# Reading a minibinder interface on a Williamsia acetyltransferase

A tryptophan on a beta strand is the landmark of this site on a GNAT family acetyltransferase from Williamsia. A 64-residue minibinder lays its own strand alongside, while its two helices cover neighbouring strands and loops.

Target sequence: MPSAHGVVNPVSPRPSGHGPTTPNARVWVAHTPDQAVGMVCLTEYTRMPSPRTSAAGSWGYLGHLYVRPEYRGVGIGARLVDCLLHNAEVRGYRKVILSPSELSMPLYSRHGFTRDNDVMVRRL

Starting binder: MILIELVDGSMSISSFEPPSSSPSELRRFIKEIFREYMKEHKDDPEAVREADLLLALFMAAEEQ

Every structure and every effect on binding here is computed, not measured. All mutations are in the binder, and each variant is compared with the parent sequence, the best design up to that point.

## 1. Phe34 to Val

Phe34, in the binder's first helix, rests against target Met39 and Cys41. True or false: Phe34 to Val would cost the binder some predicted binding.

Result: True, modelled binding is lost. Valine touches only Met39, and binder Tyr37 loses its hydrogen bond to target His64. The short side chain probably leaves this hydrophobic patch underfilled.

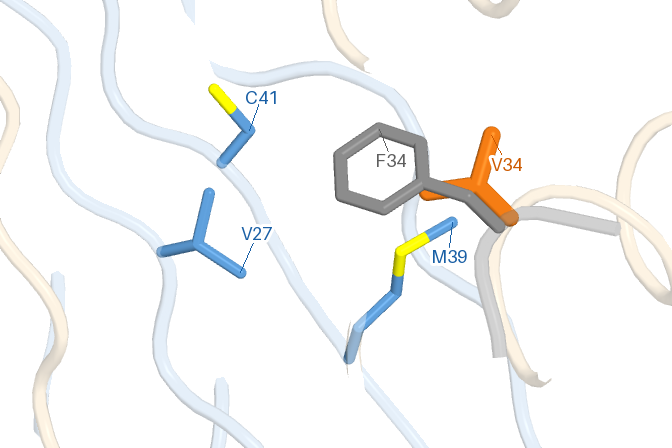
Phe34 to Val near target Val27, Met39 and Cys41, with the old side chain gray, the new one orange and target residues blue. In every panel, a dashed line is a polar contact in that particular model; only those that persist from model to model count as bonds in the text.

## 2. Glu40 to Leu

Glu40, in the first helix, contacts target Tyr66 and forms a salt bridge with Arg72. Is Glu40 to Leu predicted to harm binding?

Result: Yes, it is deleterious in the model. Leucine keeps the Tyr66 contact but cannot pair with Arg72. The contacts do not show whether the missing charge or the bulky, greasy replacement is responsible.

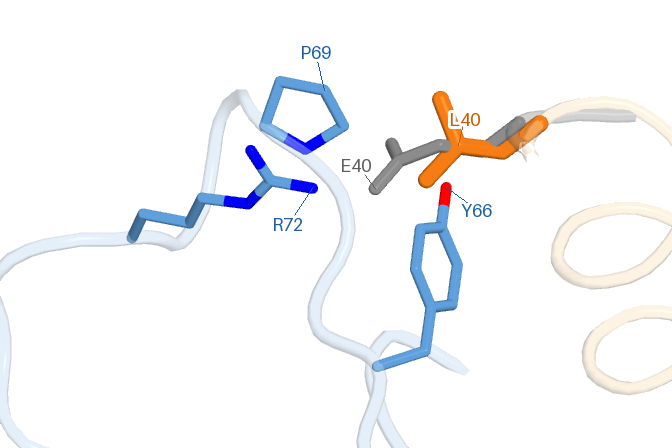
Glu40 to Leu beside target Tyr66, Pro69 and Arg72.

## 3. Tyr37 to Met and Phe58 to Glu

Tyr37, in the first helix, touches target Met39, His64 and Tyr66 and hydrogen-bonds to His64. Phe58, in the second helix, covers target Ala25, Arg26 and Val27. Claim: this double variant and the parent sequence are predicted to bind about equally. True or false?

Result: False; the variant is predicted to bind worse, in a different pose. Met37 lies against target residues 36 to 39, Tyr66 and Arg68, while Glu58 finds no lasting partner. Losing either ring could explain the decline.

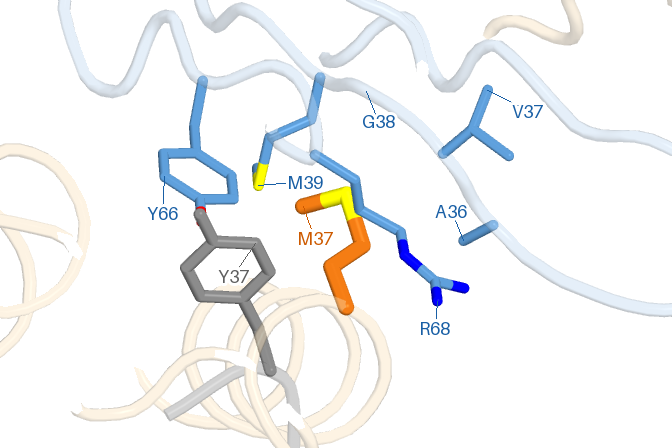
Tyr37 to Met near target Ala36, Met39, Tyr66 and Arg68, with the old binder laid onto the new pose.

## 4. Tyr37 to Trp and Leu54 to Glu

Tyr37 contacts target Met39, His64 and Tyr66, and Leu54, in the second helix, meets target Cys41. Compare this variant with the parent sequence: which should bind more tightly?

Result: The parent sequence, by a wide predicted margin. The binder shifts, Trp37 touches only His64, and Glu54 hydrogen-bonds to that histidine. A larger ring and a charge in place of leucine may both disturb the packing.

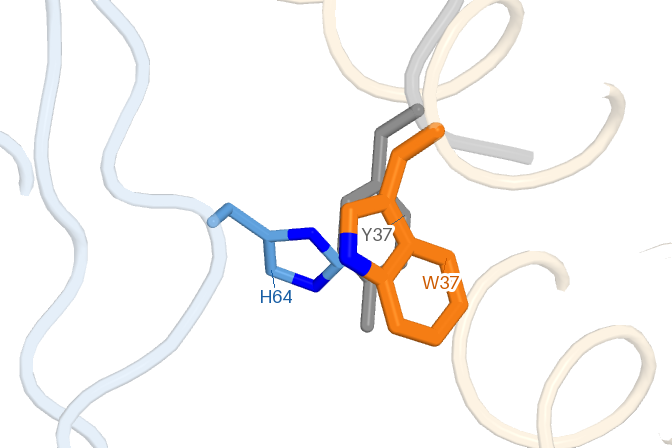
Tyr37 to Trp beside target His64, with the old binder laid onto the new pose.

## 5. Phe34 to Leu and Glu40 to Asp

Phe34 meets target Met39 and Cys41, while Glu40 meets Tyr66 and Arg72. True or false: shortening both side chains would reduce computed binding.

Result: True, predicted binding falls. Asp40 keeps both partners, but Leu34 misses Cys41, and the binder's strand sheds contacts as the pose moves. The echo of Val34 points toward position 34, without isolating it.

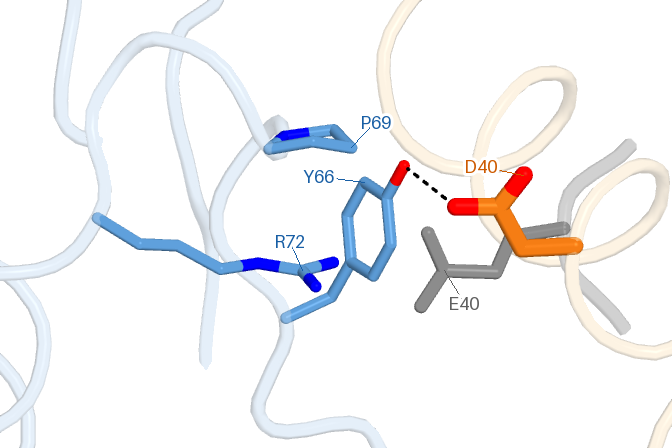
Glu40 to Asp beside target Tyr66, Pro69 and Arg72.

## 6. Ile4 to Ala and Leu57 to Arg

Ile4, on the binder's strand, touches target Val27 and pairs with its backbone. Leu57, in the second helix, lies against target Thr22 and Pro23. Is this pair of mutations deleterious to predicted binding?

Result: No; it is computed to be advantageous, and both mutations enter the parent sequence. The pose adjusts, Ala4 has no consistent contact in this model, and Arg57 hydrogen-bonds to the backbone of Pro23. Arginine's long polar side chain may suit that loop, but neither mutation can take sole credit.

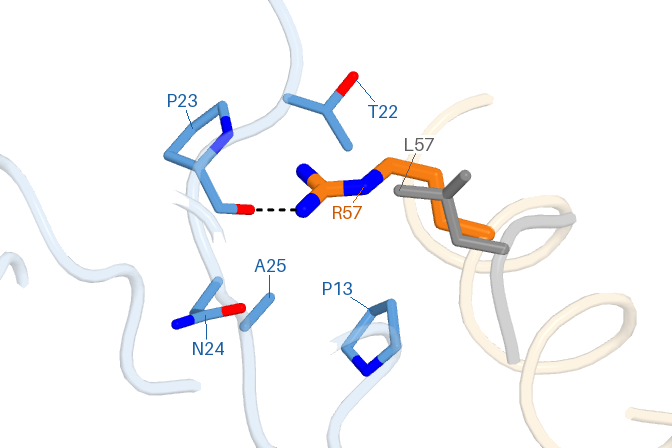
Leu57 to Arg near target Pro13, Thr22, Pro23, Asn24 and Ala25.

## 7. Leu3 to Ile and Phe58 to Tyr

Leu3, on the strand, currently lacks a stable target contact, while Phe58 covers target Val11, Ala25, Arg26 and Val27. Claim: this variant matches the parent sequence in predicted binding. True or false?

Result: False; the variant binds worse in the model. Ile3 only grazes target Val29. Tyr58 hydrogen-bonds to the backbone of Arg26 and Val27 but packs against Val27 alone, and binder Arg57 loses its bond to Pro23 as the pose moves. The new bonds may not repay the lost packing, though Ile3 could contribute.

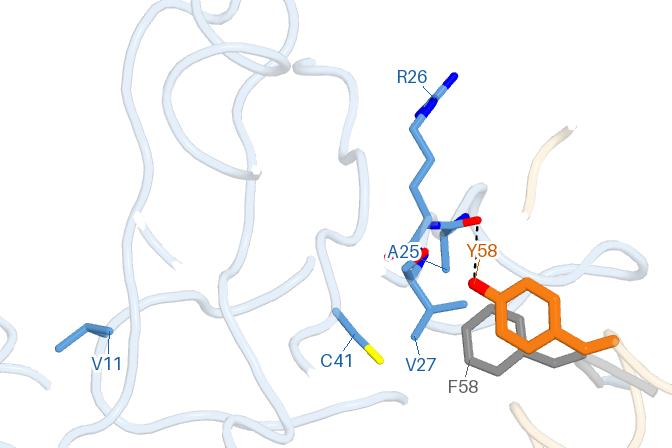
Phe58 to Tyr near target Val11, Ala25, Arg26 and Val27.

## 8. Glu36 to Asp

Glu36, in the first helix, leans on target Tyr66 and Arg68, forming a salt bridge with the arginine. Which is expected to bind more tightly, the Glu36 to Asp variant or the parent sequence?

Result: Neither; the predictions look equivalent, and Glu36 stays. Despite a shifted pose, aspartate preserves the Tyr66 contact and the salt bridge, suggesting that either acid can serve.

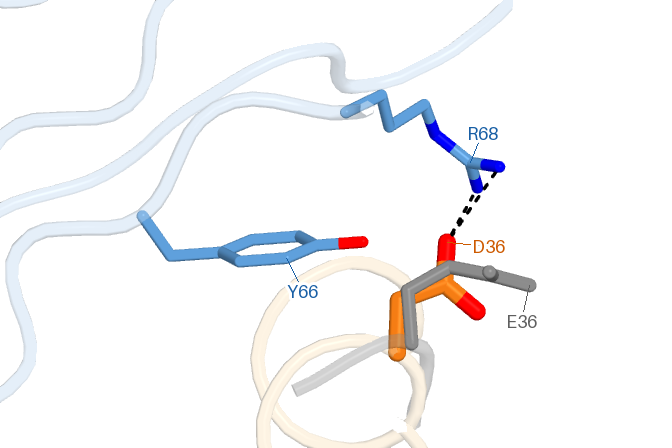
Glu36 to Asp beside target Tyr66 and Arg68.

## 9. Ile33 to Tyr

Ile33, in the first helix, nestles among target Val29, Ala36, Val37, Gly38, Met39 and Tyr66. True or false: Ile33 to Tyr would sacrifice some modelled binding.

Result: True, predicted binding weakens. Tyrosine keeps Met39 and Tyr66 and hydrogen-bonds to His64, but leaves the other partners. The ring is probably too large for isoleucine's niche, and the binder shifts.

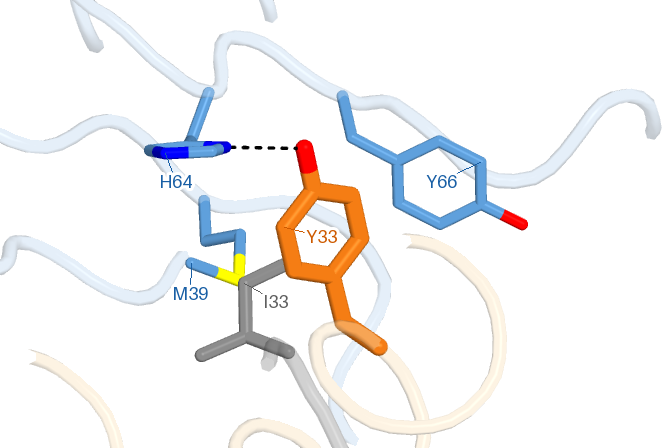
Ile33 to Tyr near target Met39, His64 and Tyr66, with the old binder laid onto the new pose.

## 10. Phe16 to Tyr

Phe16, in a binder loop, touches target Arg79. Does Phe16 to Tyr damage predicted binding?

Result: No; predicted binding improves, and Tyr16 joins the parent sequence. In an adjusted pose, it hydrogen-bonds to target Trp28 and packs against Trp28 and Cys83, while binder Met1 regains contact with Trp28. The hydroxyl plausibly anchors the loop beside the tryptophan.

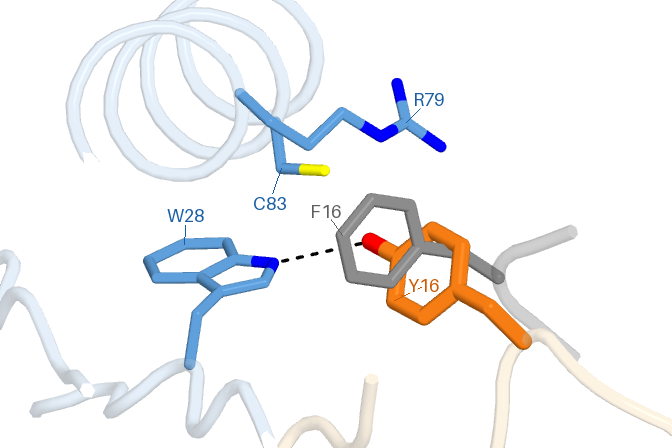
Phe16 to Tyr near target Trp28, Arg79 and Cys83, with the old binder laid onto the new pose.

## 11. Phe29 to Tyr

Phe29, in the first helix, lies against target His31, Asp34, Gln35 and Ala36. Claim: Phe29 to Tyr leaves computed binding about the same. True or false?

Result: False; predicted binding is worse. Tyrosine hydrogen-bonds to the backbone of target Thr32 and Pro33 but leaves Asp34. Binder Arg28 loses its bond to Asp34, and binder Glu32 its salt bridge to Arg68. Accommodating the hydroxyl seems to cost more than it returns.

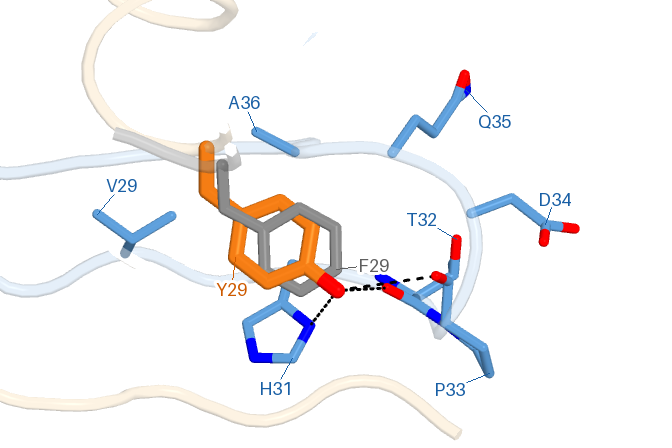
Phe29 to Tyr beside target His31 and the loop from Thr32 to Ala36.

## 12. Glu32 to Val and Ala47 to Tyr

Glu32, in the first helix, touches target Gln35, hydrogen-bonds to the Ala36 backbone and pairs with Arg68. Ala47, in the second helix, just brushes target His64. Which should bind more tightly, this variant or the parent sequence?

Result: The parent sequence is predicted to bind far better. Val32 holds no partner, Tyr47 still only brushes His64, and the shifted binder loses the backbone bond between its Ile2 and target Val29. Removing the acid's polar links is a likely cause, though the added tyrosine may also matter.

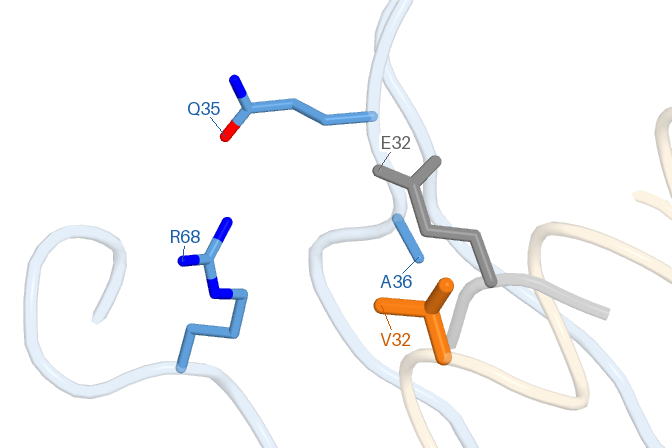
Glu32 to Val near target Gln35, Ala36 and Arg68.

## 13. Leu6 to Asn

Leu6, on the strand, forms a backbone hydrogen bond with target Ala25. True or false: Leu6 to Asn would cost predicted binding.

Result: True, and the modelled loss is large. Asn6 has no persistent contact, the pose moves, and binder Ile2 also loses its backbone pairing. Asparagine favors strands less than leucine does, so it may loosen the whole edge.

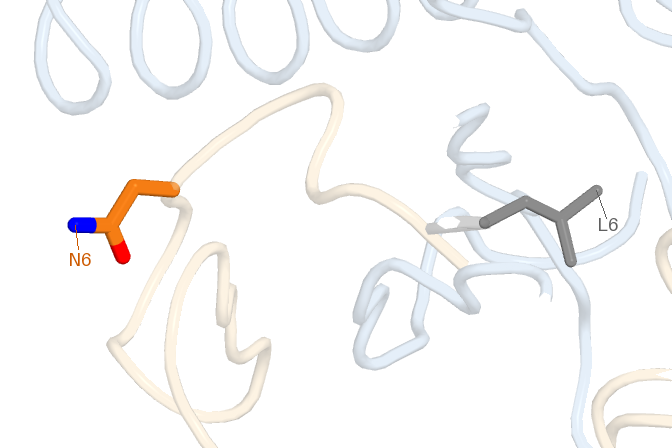
Leu6 to Asn, with the old binder laid onto the new pose and no target residue close enough to draw.

## 14. Glu32 to Tyr and Phe34 to Val

Glu32 engages target Gln35, Ala36 and Arg68, while Phe34 now spans target Val27, Met39 and Cys41. Is this combination expected to be deleterious?

Result: Yes, computed binding drops. Tyr32 merely rests on Arg68, Val34 reaches only Met39, and binder Tyr16 parts from Trp28 in the shifted pose. Val34 was unfavorable alone, so the share owed to Tyr32 is unclear.

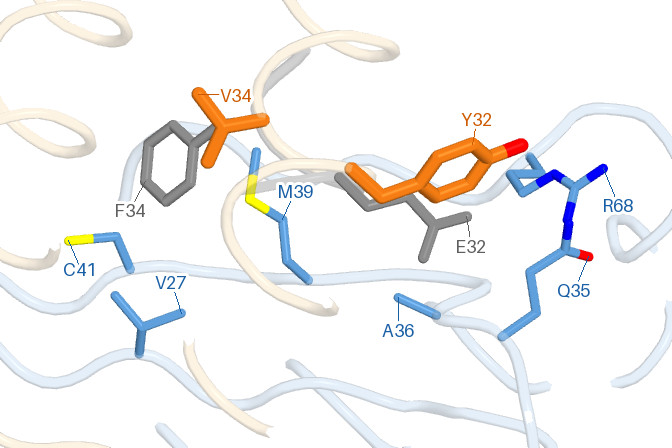
Glu32 to Tyr and Phe34 to Val near target Val27, Gln35, Met39, Cys41 and Arg68.

## 15. Phe34 to Tyr and Ala51 to Val

Phe34 covers target Val27, Met39 and Cys41, and Ala51, in the second helix, skims target His64. Claim: this variant and the parent sequence should bind about equally. True or false?

Result: False; the variant is predicted to bind much worse. Val51 meets His64, but Tyr34 loses Cys41, like the other replacements there. A hydroxyl may fit this hydrophobic patch poorly, or valine may crowd the interface.

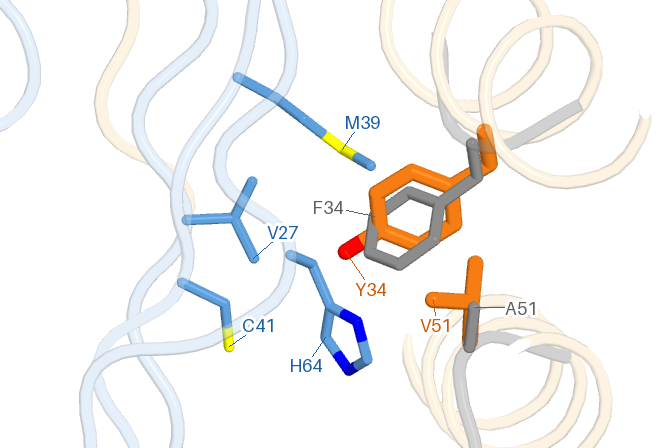
Phe34 to Tyr and Ala51 to Val near target Val27, Met39, Cys41 and His64.

## 16. Glu40 to Ala

Glu40 still touches target Tyr66 and pairs with Arg72. Compare Glu40 to Ala with the parent sequence: which has the tighter predicted binding?

Result: Neither; they are modelled as about equal, and Glu40 stays. Alanine keeps Tyr66 without the salt bridge. That bridge thus seems dispensable, and leucine's earlier penalty may reflect its bulk, although the parent sequence has since changed.

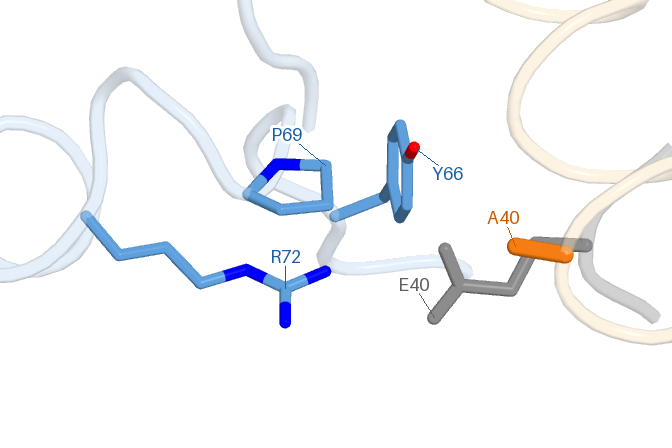
Glu40 to Ala beside target Tyr66, Pro69 and Arg72.

## 17. Glu36 to Asp and Phe58 to Tyr

Glu36 contacts target Tyr66 and Arg68, and Phe58 lies on target Arg26 and Val27. True or false: this pair of mutations would give up some computed binding.

Result: True, predicted binding declines. Asp36 keeps its salt bridge, though binder Glu32 loses its own. Tyr58 hydrogen-bonds to the Val27 backbone but stops packing against Arg26. Since Asp36 was neutral earlier, tyrosine is the likelier cause.

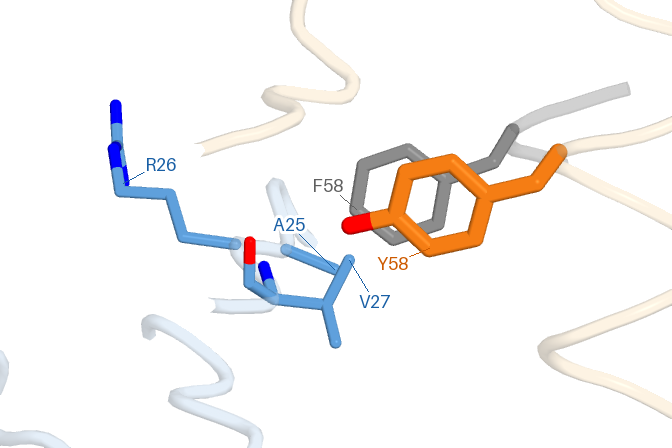
Phe58 to Tyr beside target Ala25, Arg26 and Val27.

## What this target wants from a binder

The best design carries Ile4 to Ala, Phe16 to Tyr and Leu57 to Arg. It is predicted to bind far better than the start, with a confidently modelled interface.

Final binder: MILAELVDGSMSISSYEPPSSSPSELRRFIKEIFREYMKEHKDDPEAVREADLLLARFMAAEEQ

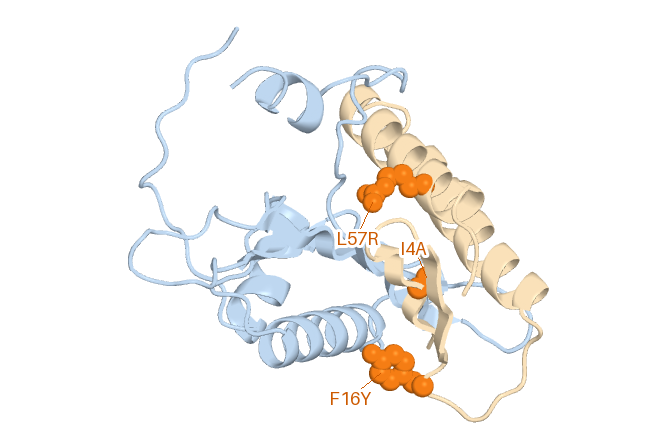
The final complex, with the target pale blue, the binder pale orange and the side chains that differ from the start as orange spheres.

The predictions favor a binder strand whose Ile2, Ala4 and Leu6 pair by backbone with target Val29, Val27 and Ala25, with leucine preferred to asparagine at position 6. They favor Tyr16 against target Trp28 and, as a pair, Ala4 with Arg57, which reaches the target Pro23 backbone.

In the helices, they favor compact, hydrophobic Ile33 and plain phenylalanine at 29, 34 and 58, with Phe34 spanning target Val27, Met39 and Cys41. Tyr37, Leu54 and the acidic Glu32 appear worth keeping, though they were changed only in combinations. Position 36 accepts either acid facing target Arg68, and position 40 tolerates alanine but disfavors leucine.

The models argue against shrinking Phe34, putting a ring at position 33, or adding hydroxyls that gain hydrogen bonds at the expense of existing packing.